Editing a nanobody against a Roseomonas KTSC domain-containing protein

The target is a KTSC domain-containing protein from Roseomonas: MPQLNSSAIERIEHDPGSSLLAVWFRQESGRQRGPYLFQGVPRMLYEEFARSPSPGSFYNRRIKDRFRIAAWTDDPAGASLPGP

The starting nanobody, numbered sequentially rather than by an antibody scheme: QVQLVESGGGLVQAGASLRLSCAASGSIDFSTIRLMGWYRQAPGKQRELVAAISSGNGKTNYADSVKGRFTISRDRAKNMVYLQMNSLKPEDTAVYYCNFMLIIDNRIRSSWGQGTQVTVSS

This is the structural model for those sequences.
């Protein structure tokens, strides 16, 4: 399946105590980006995400623009969220 | 390991102010800290985010219920995080927890304090 001008989801993790979801992306260059930390993500939603056969589609439908995000200085994520 | 100790809680009347402090100690590589924050838990309720600050760019996020009244800040030199709580209301009554979120070996790790009680009487 060809991938045009996109970032793929490399890994996700969830911290139950804070309800933070961490998402790492892989750029076309192979460089990892992230993690981007999404706040207030329920554990059940994380488990659905982790089981999804199509993580990029899940991210776009259920995560992107649905939860507040924290980012650190050297990531481009704060103003523009990546997508598959 | 990171150890977090909260202080500054207490019993106050509605309309008062409190300042919570969180001191971090132990062997800390500060480049691993990504997010610092305050959470609170009232009896019978789930723990909720109050305020968070990103270590890199200092961007803050607040729960809607505290916007304009609470301010999170940090002192990078002293490894301190603060929560200034103004115009306190009885619904702010809770145990307040400090949290640091770290990235170590490309994995998230969470450290929590023991909590400090804030009680606001009407």
């Amino acid at each position: 399946m060809p991938q045009l001008n996109s970032s793929a989801i490399e890994r996700i993790e969830h911290d139950p105590g804070s309800s933070l979801l961490a998402v790492w992306f892989r750029q076309e260059s192979g460089r990892q980006r992230g993690p981007y930390l999404f706040q207030g993500v329920p554990r059940m939603l994380y488990e659905e995400f982790a089981r999804s056969p199509s993580p990029g589609s899940f991210y776009n439908r259920r995560i992107k623009d649905r939860f507040r995000i924290a980012a650190w200085t050297d990531d481009p994520a704060g103003a523009s969220l990546p997508g598959p | 390991q990171v150890q977090l100790v909260e202080s500054g809680g207490g019993l106050v009347q509605a309309g008062a102010s409190l300042r919570l402090s969180c001191a971090a100690s132990g062997s800390i590589d500060f480049s691993t800290i990504r997010l610092m924050g305050w959470y609170r838990q009232a009896p019978g309720k789930q723990r909720e985010l109050v305020a968070a600050i990103s270590s890199g760019n200092g961007k803050t996020n607040y729960a809607d219920s505290v916007k304009g009244r609470f301010t999170i800040s940090r002192d990078r030199a002293k490894n301190m995080v603060y929560l200034q709580m103004n115009s306190l209301k009885p619904e702010d009554t809770a145990v307040y927890y400090c949290n640091f979120m770290l990235i170590i070996d490309n994995r998230i790790r969470s450290s929590w304090g023991q909590g400090t009680q804030v009680t606001v009487s009407s």

All structures and outcomes here are computed rather than measured, so real binding may differ.

Q: What is the verdict on the binder edits p.Ile28Val, p.Gly56Arg and p.Asn106Lys together: tighter, looser or the same binding?

A: Looser, by prediction, so the starting design remains the parent, the best so far. In CDR3, Lys106 keeps the backbone hydrogen bond to target Arg11 but leaves target Trp24 to bond with Gln32. Arg56 in CDR2 gains a salt bridge to target Asp74, while position 28 in CDR1 has no steady contact either way. No single edit can be blamed.

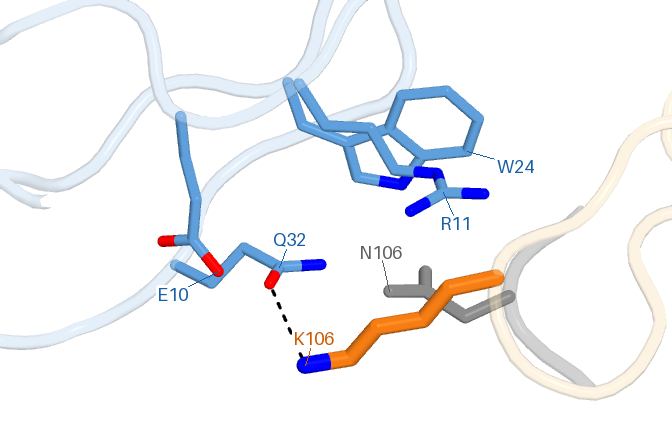
The p.Asn106Lys edit, with the old side chain gray, the new one orange, and target Arg11, Trp24 and Gln32 blue. Dashes in these pictures mark polar contacts in a single prediction; only those that persist from model to model count as bonds in the text.

Q: If built, would a variant with p.Ser54Ala, p.Gly56Arg and p.Ile108Met beat the parent?

A: Yes, it is predicted to, and all three edits carry forward. In CDR2, Ala54 rests against target Ala71 where serine hydrogen-bonded to its backbone, and Arg56 bonds to the backbone of target Thr73. Met108 in CDR3 keeps isoleucine's hold on target Glu13, His14, Asp15 and Ala22, but not Trp24. The credit belongs to the set.

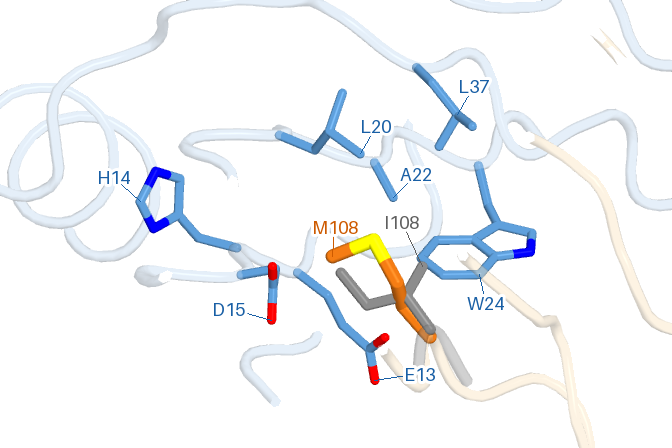
The p.Ile108Met edit, with target Glu13, His14, Asp15, Ala22 and Trp24.

Q: Is binding lower or higher after p.Asn106Tyr?

A: Lower, in the model. Asn106 hydrogen-bonds to target Trp24 and Gln32 and, through its backbone, to Arg11. Tyrosine lies against these residues and bonds to target Glu10 and Gln32, but the backbone bond disappears. The bulky ring may push the loop out of position.

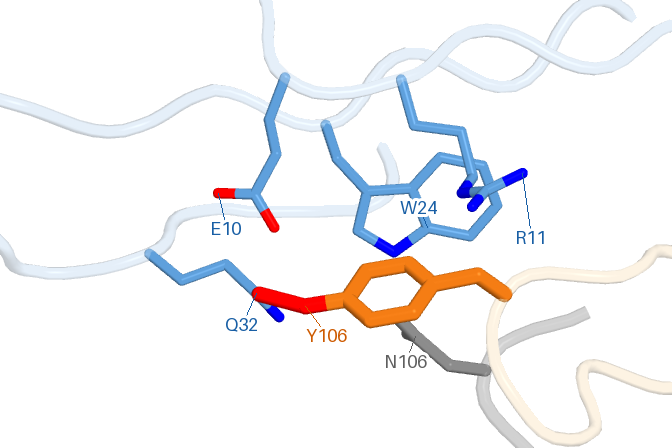
The p.Asn106Tyr edit, with target Glu10, Arg11, Trp24 and Gln32.

Q: Does p.Arg56Leu compromise recognition of the target?

A: No, predicted recognition is essentially unaffected, and Arg56 stays. Leucine replaces the hydrogen bond to target Thr73's backbone with simple packing, suggesting that neither that bond nor the positive charge is essential.

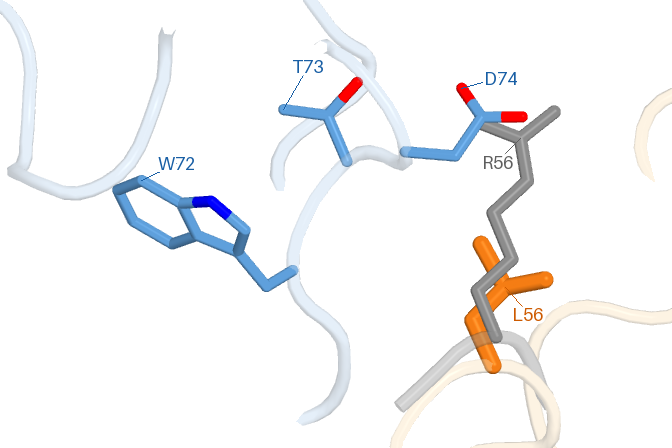
The p.Arg56Leu edit, with target Trp72, Thr73 and Asp74.

Q: Does p.Arg107Ala make binding tighter, looser or the same?

A: About the same, as computed, so the parent stands. Arg107 in CDR3 touches target Met1 and forms a salt bridge with Glu13, but also sits near the target's positive Arg11. Alanine only grazes the surface, so the lost attraction and repulsion may cancel.

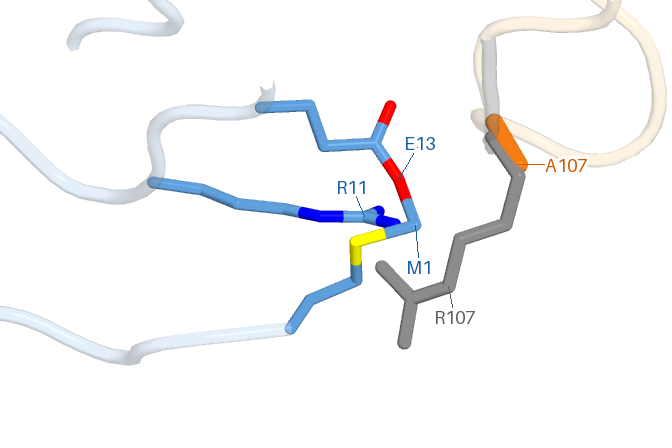
The p.Arg107Ala edit, with target Met1, Arg11 and Glu13.

Q: Would a binder carrying p.Asn57Arg, p.Asn106Ser and p.Arg107Pro outdo the parent?

A: Probably not; it is predicted to fall far short. In the parent, Asn57 in CDR2 brushes target Trp72, while Asn106 and Arg107 make polar contacts around target Arg11 and Glu13. The variant cannot be placed reliably on the target, so no new contacts are available to explain the drop.

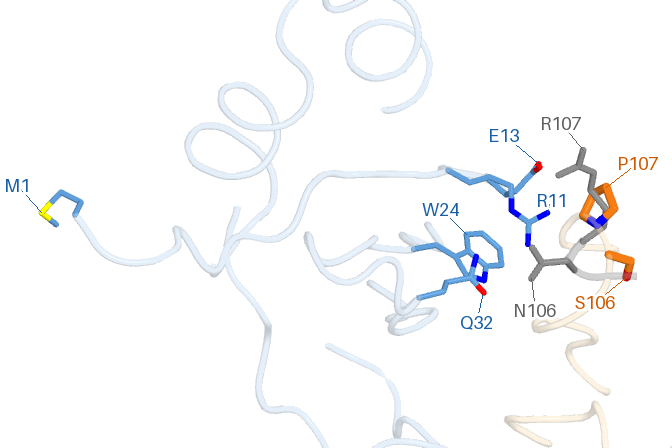
The p.Asn106Ser and p.Arg107Pro edits, with target Arg11, Glu13, Trp24 and Gln32.

Q: Does p.Arg34Ala lower or raise binding?

A: It raises predicted binding and joins the parent. Arginine and alanine at this CDR1 position both merely skim target Leu37 and Ala71, with alanine also near Thr73. Elsewhere, binder Lys59 gains a hydrogen bond to the backbone of target Ile69. Removing a long, mostly idle side chain may let the surfaces settle together.

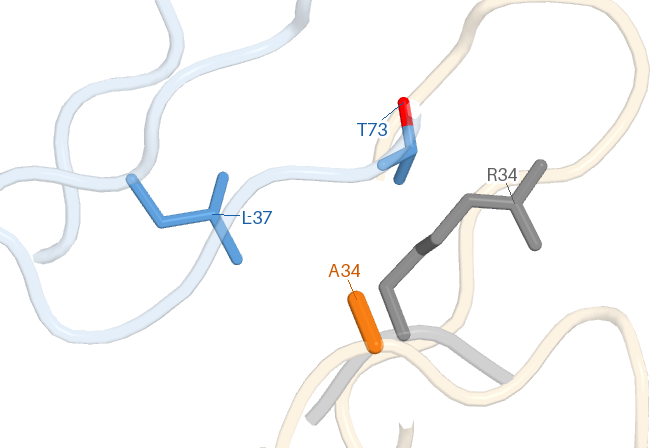
The p.Arg34Ala edit, with target Leu37 and Thr73.

Q: Is recognition compromised by p.Ala34Phe?

A: Yes, in the prediction, so Ala34 stays. Phenylalanine presses against target Pro35 and Thr73, but binder Lys59 loses its bond to target Ile69. With arginine and phenylalanine both behind alanine, this position seems to prefer a small side chain.

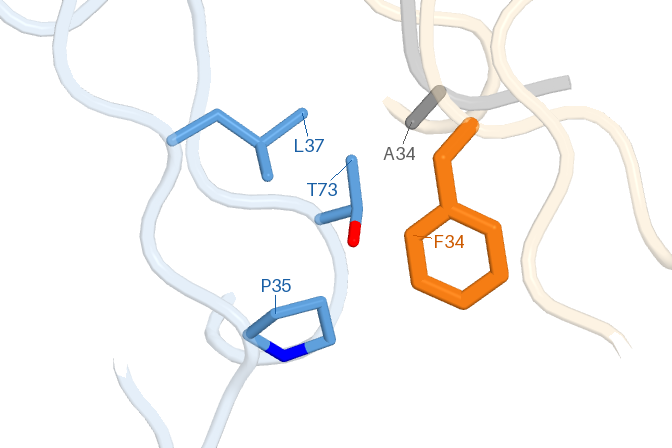
The p.Ala34Phe edit, with target Pro35, Leu37 and Thr73.

Q: What is the verdict on p.Arg56Asp, p.Ile103Leu and p.Asn106Leu: tighter, looser or the same?

A: Much looser, as modelled. Asp56 and CDR3's Leu103 both settle against target Trp72, and Leu103 keeps isoleucine's contact with target Pro35. Leu106 retains the backbone bond to target Arg11, but its nonpolar side chain cannot hydrogen-bond to Trp24 or Gln32. That may contribute, though the edits cannot be separated.

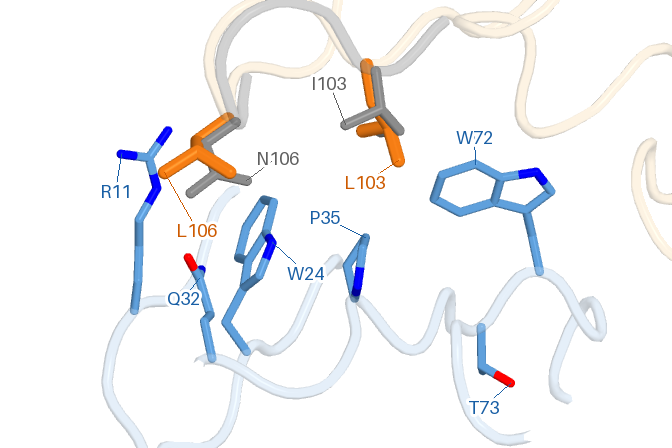
The p.Asn106Leu and p.Ile103Leu edits, with target Arg11, Trp24, Gln32, Pro35 and Trp72.

Q: Assuming the p.Asn99Val variant were made, would it beat the parent?

A: Probably not; they are predicted to be even, and Asn99 stays. This CDR3 residue hardly reaches target Ser18, and valine makes no lasting contact. Contacts come and go elsewhere with no apparent net effect.

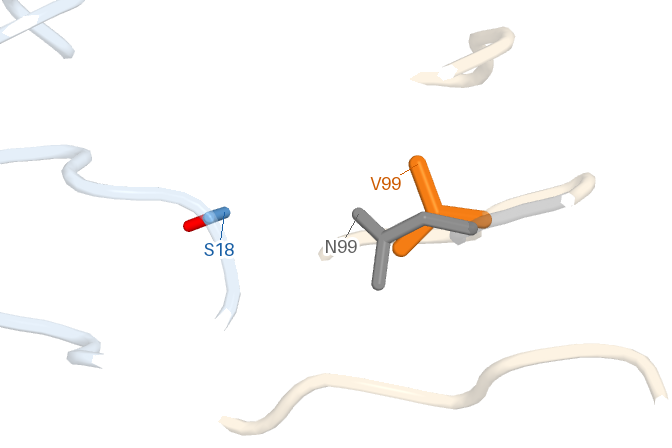
The p.Asn99Val edit, with target Ser18.

Q: Is binding lower or higher after p.Ala54Pro?

A: Higher, by prediction, and the edit carries forward. Proline itself touches target Ala71 more lightly than alanine does. Its neighbours, however, gain backbone-to-backbone hydrogen bonds: Asn57 with target Trp72, and Lys59 with target Ala70 in place of its bond to Ile69. Proline restricts the backbone, and may hold CDR2 in a shape that pairs with this target strand.

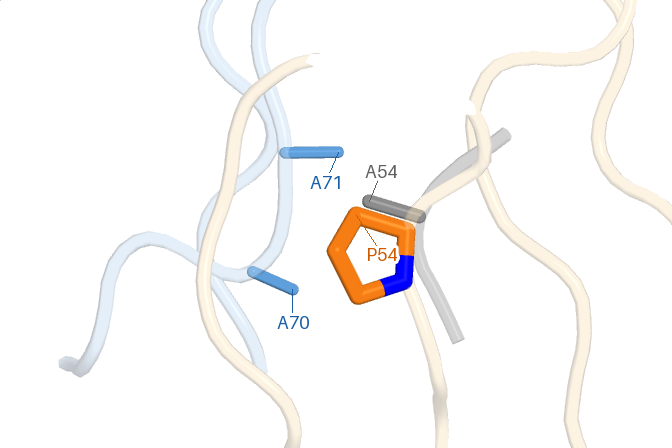
The p.Ala54Pro edit, with target Ala70 and Ala71.

Q: Does p.Leu35Pro compromise recognition?

A: Yes, predicted recognition suffers badly. Leu35 in CDR1 sits on a hydrophobic patch of target Leu20, Ala70 and Ala71. Proline keeps Ala70 and reaches target Leu37 but leaves the others, and CDR2's backbone pairing vanishes. New contacts around target Trp72 evidently do not compensate. Lost packing and a distorted backbone are both plausible causes.

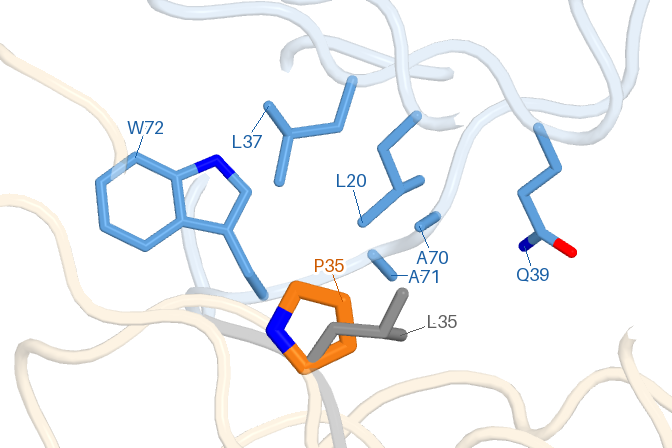
The p.Leu35Pro edit, with target Leu20, Leu37, Ala70 and Ala71.

Q: Tighter, looser or the same with p.Asn57Ser, p.Asn106Val and p.Ser110Val?

A: Far looser, in the model. Ser57 bonds to the backbone of target Ala71, and CDR2's pairing with target Trp72 and Ala70 is lost. Val106 leans on target Arg11 without any of asparagine's hydrogen bonds, while Val110 in CDR3 makes firmer contact with target Asp15. Losing backbone bonds in both loops may explain the drop, but no edit is isolated.

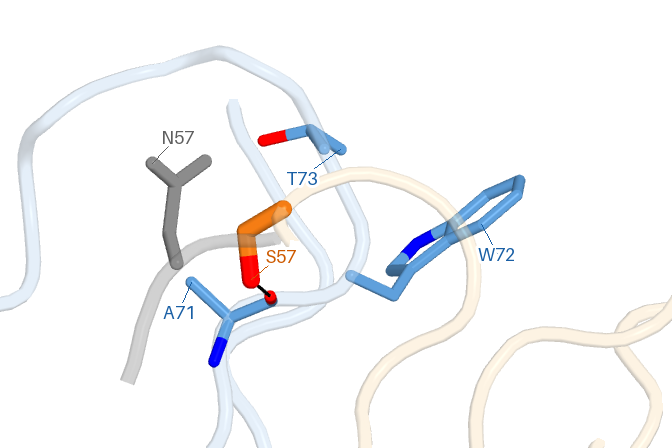
The p.Asn57Ser edit, with target Ala71, Trp72 and Thr73.

Q: Would a p.Asn61Phe variant bind better than the parent?

A: Probably not; the prediction puts them level, and Asn61 stays. This CDR2 residue hydrogen-bonds to target Gln39 and rests against Arg68. Phenylalanine lies against both, and that packing may make up for the missing bond.

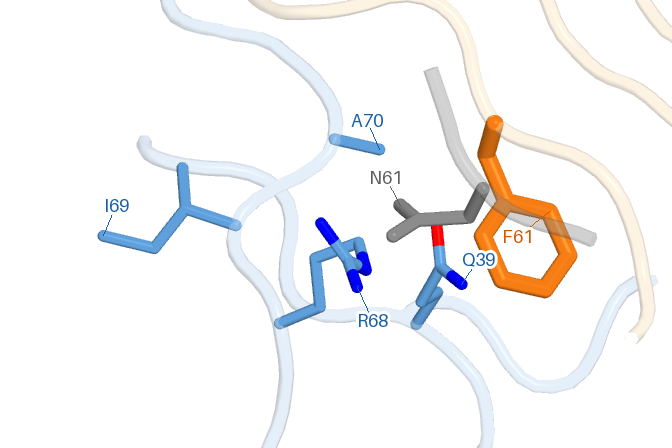
The p.Asn61Phe edit, with target Gln39 and Arg68.

Q: Is binding lower or higher with p.Asn106Lys alone?

A: Neither; computed binding is essentially the same, and Asn106 stays. Lysine gives up target Trp24 but keeps the bonds to Arg11 and Gln32, so a flexible polar residue seems acceptable. This hints that lysine alone does not explain the first trial, although the parent has since changed.

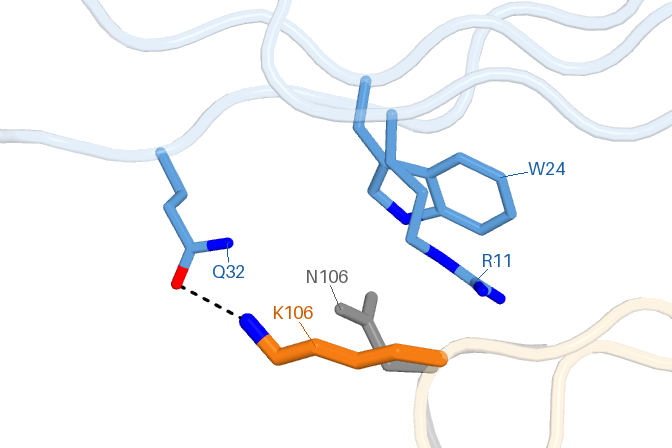
The p.Asn106Lys edit, with target Arg11, Trp24 and Gln32.

Q: Does p.Asn57His compromise recognition?

A: No, modelled recognition is about unchanged, and the parent stands. Histidine preserves the packing and backbone pairing with target Trp72, and adds a hydrogen bond to Asp74 without evident benefit. The backbone probably matters more here than the side chain.

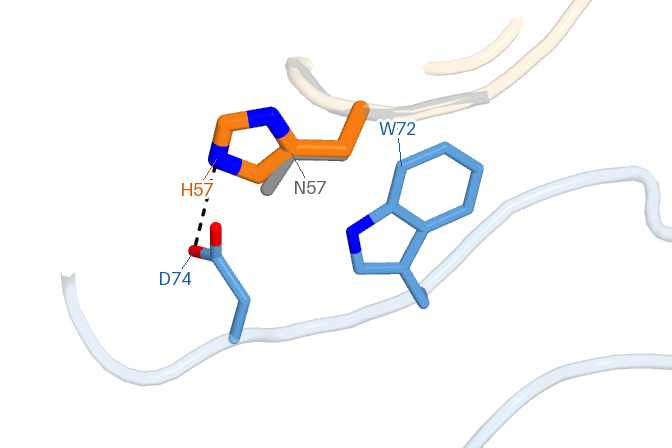
The p.Asn57His edit, with target Trp72 and Asp74.

Q: What is the verdict on p.Met101Tyr: tighter, looser or the same?

A: Much looser, by prediction. Met101 in CDR3 lies against target Asp15 and Leu20. Tyrosine keeps both and adds hydrogen bonds to target Asp15 and Ser18, while binder Met108 loses target Leu37. These contacts do not readily explain so large a drop; perhaps a rigid, polar ring fits poorly where flexible methionine sits.

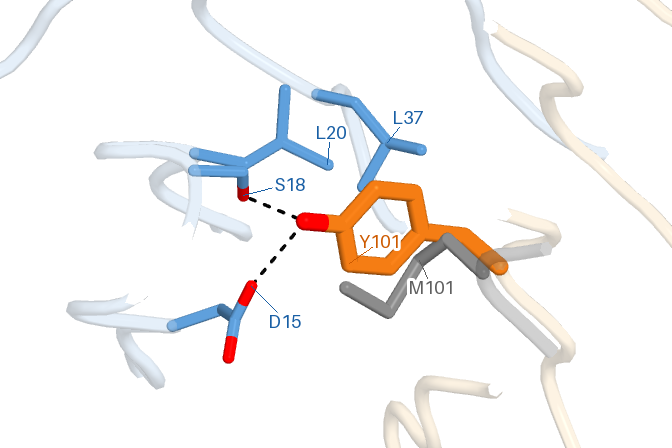
The p.Met101Tyr edit, with target Asp15, Ser18, Leu20 and Leu37.

Q: If built, would a variant with p.Leu35Arg, p.Asn61Gln and p.Arg107Tyr beat the parent?

A: Probably not; it is expected to fall short. Arg35 bonds to target Gln39 but leaves Ala71 and brings a charge onto the hydrophobic patch. Gln61 touches target Gln39 without a hydrogen bond, and Tyr107 trades the salt bridge with target Glu13 for contact with Arg11. Binder Lys59 also loses its pairing with target Ala70. The charge at 35 is a plausible but unproven cause.

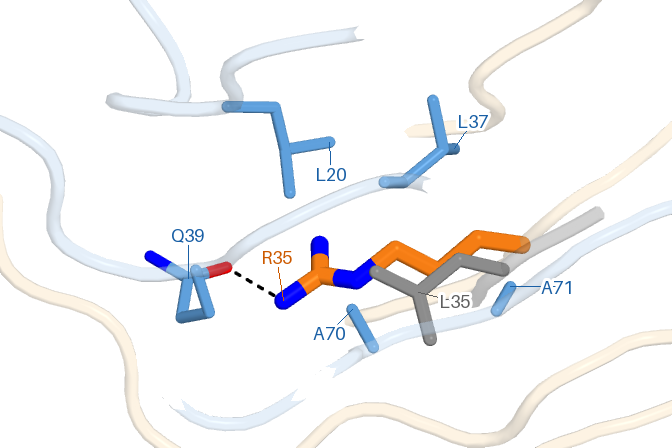
The p.Leu35Arg edit, with target Leu20, Gln39, Ala70 and Ala71.

The best design carries p.Arg34Ala, p.Ser54Pro, p.Gly56Arg and p.Ile108Met. It is predicted to bind far better than the start, with a confidently modelled interface.

Its sequence is: QVQLVESGGGLVQAGASLRLSCAASGSIDFSTIALMGWYRQAPGKQRELVAAIPSRNGKTNYADSVKGRFTISRDRAKNMVYLQMNSLKPEDTAVYYCNFMLIIDNRMRSSWGQGTQVTVSS

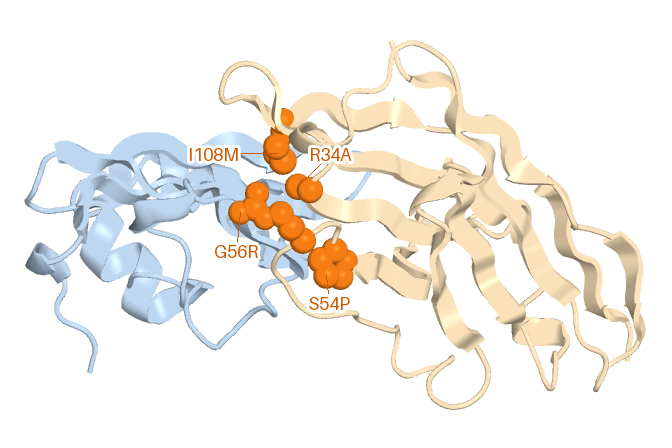
The final complex, with the target pale blue, the binder pale orange and the side chains that differ from the start as orange spheres.

The predictions favor a binder that meets the target's strands with its own backbone. In CDR2, Asn57 and Lys59 pair with target Trp72 and Ala70, apparently helped by proline at 54. In CDR3, the backbones of Asn106 and Met108 bond to target Arg11 and Glu13. Position 106 does best with asparagine or lysine.

They also favor nonpolar, nonaromatic side chains on the target's strand surface: binder Leu35 and Met101 on target Leu20, and Met108 against target Ala22 and Leu37. Binder position 34 does best small. Binder Ile103 covers target Pro35, and framework Tyr39 and Trp112 meet target Ser18, though none is tested alone. Binder positions 56, 57, 61, 99 and 107 each tolerate a substitution without gaining from it.

The predictions argue against aromatic rings at binder positions 34, 101 and 106, and against proline at 35. Less certainly, because the edits come in groups, they disfavor arginine at 35 and serine, leucine or valine at 106. Added side-chain contacts seem to count for little here when they come at the expense of the backbone hydrogen bonds.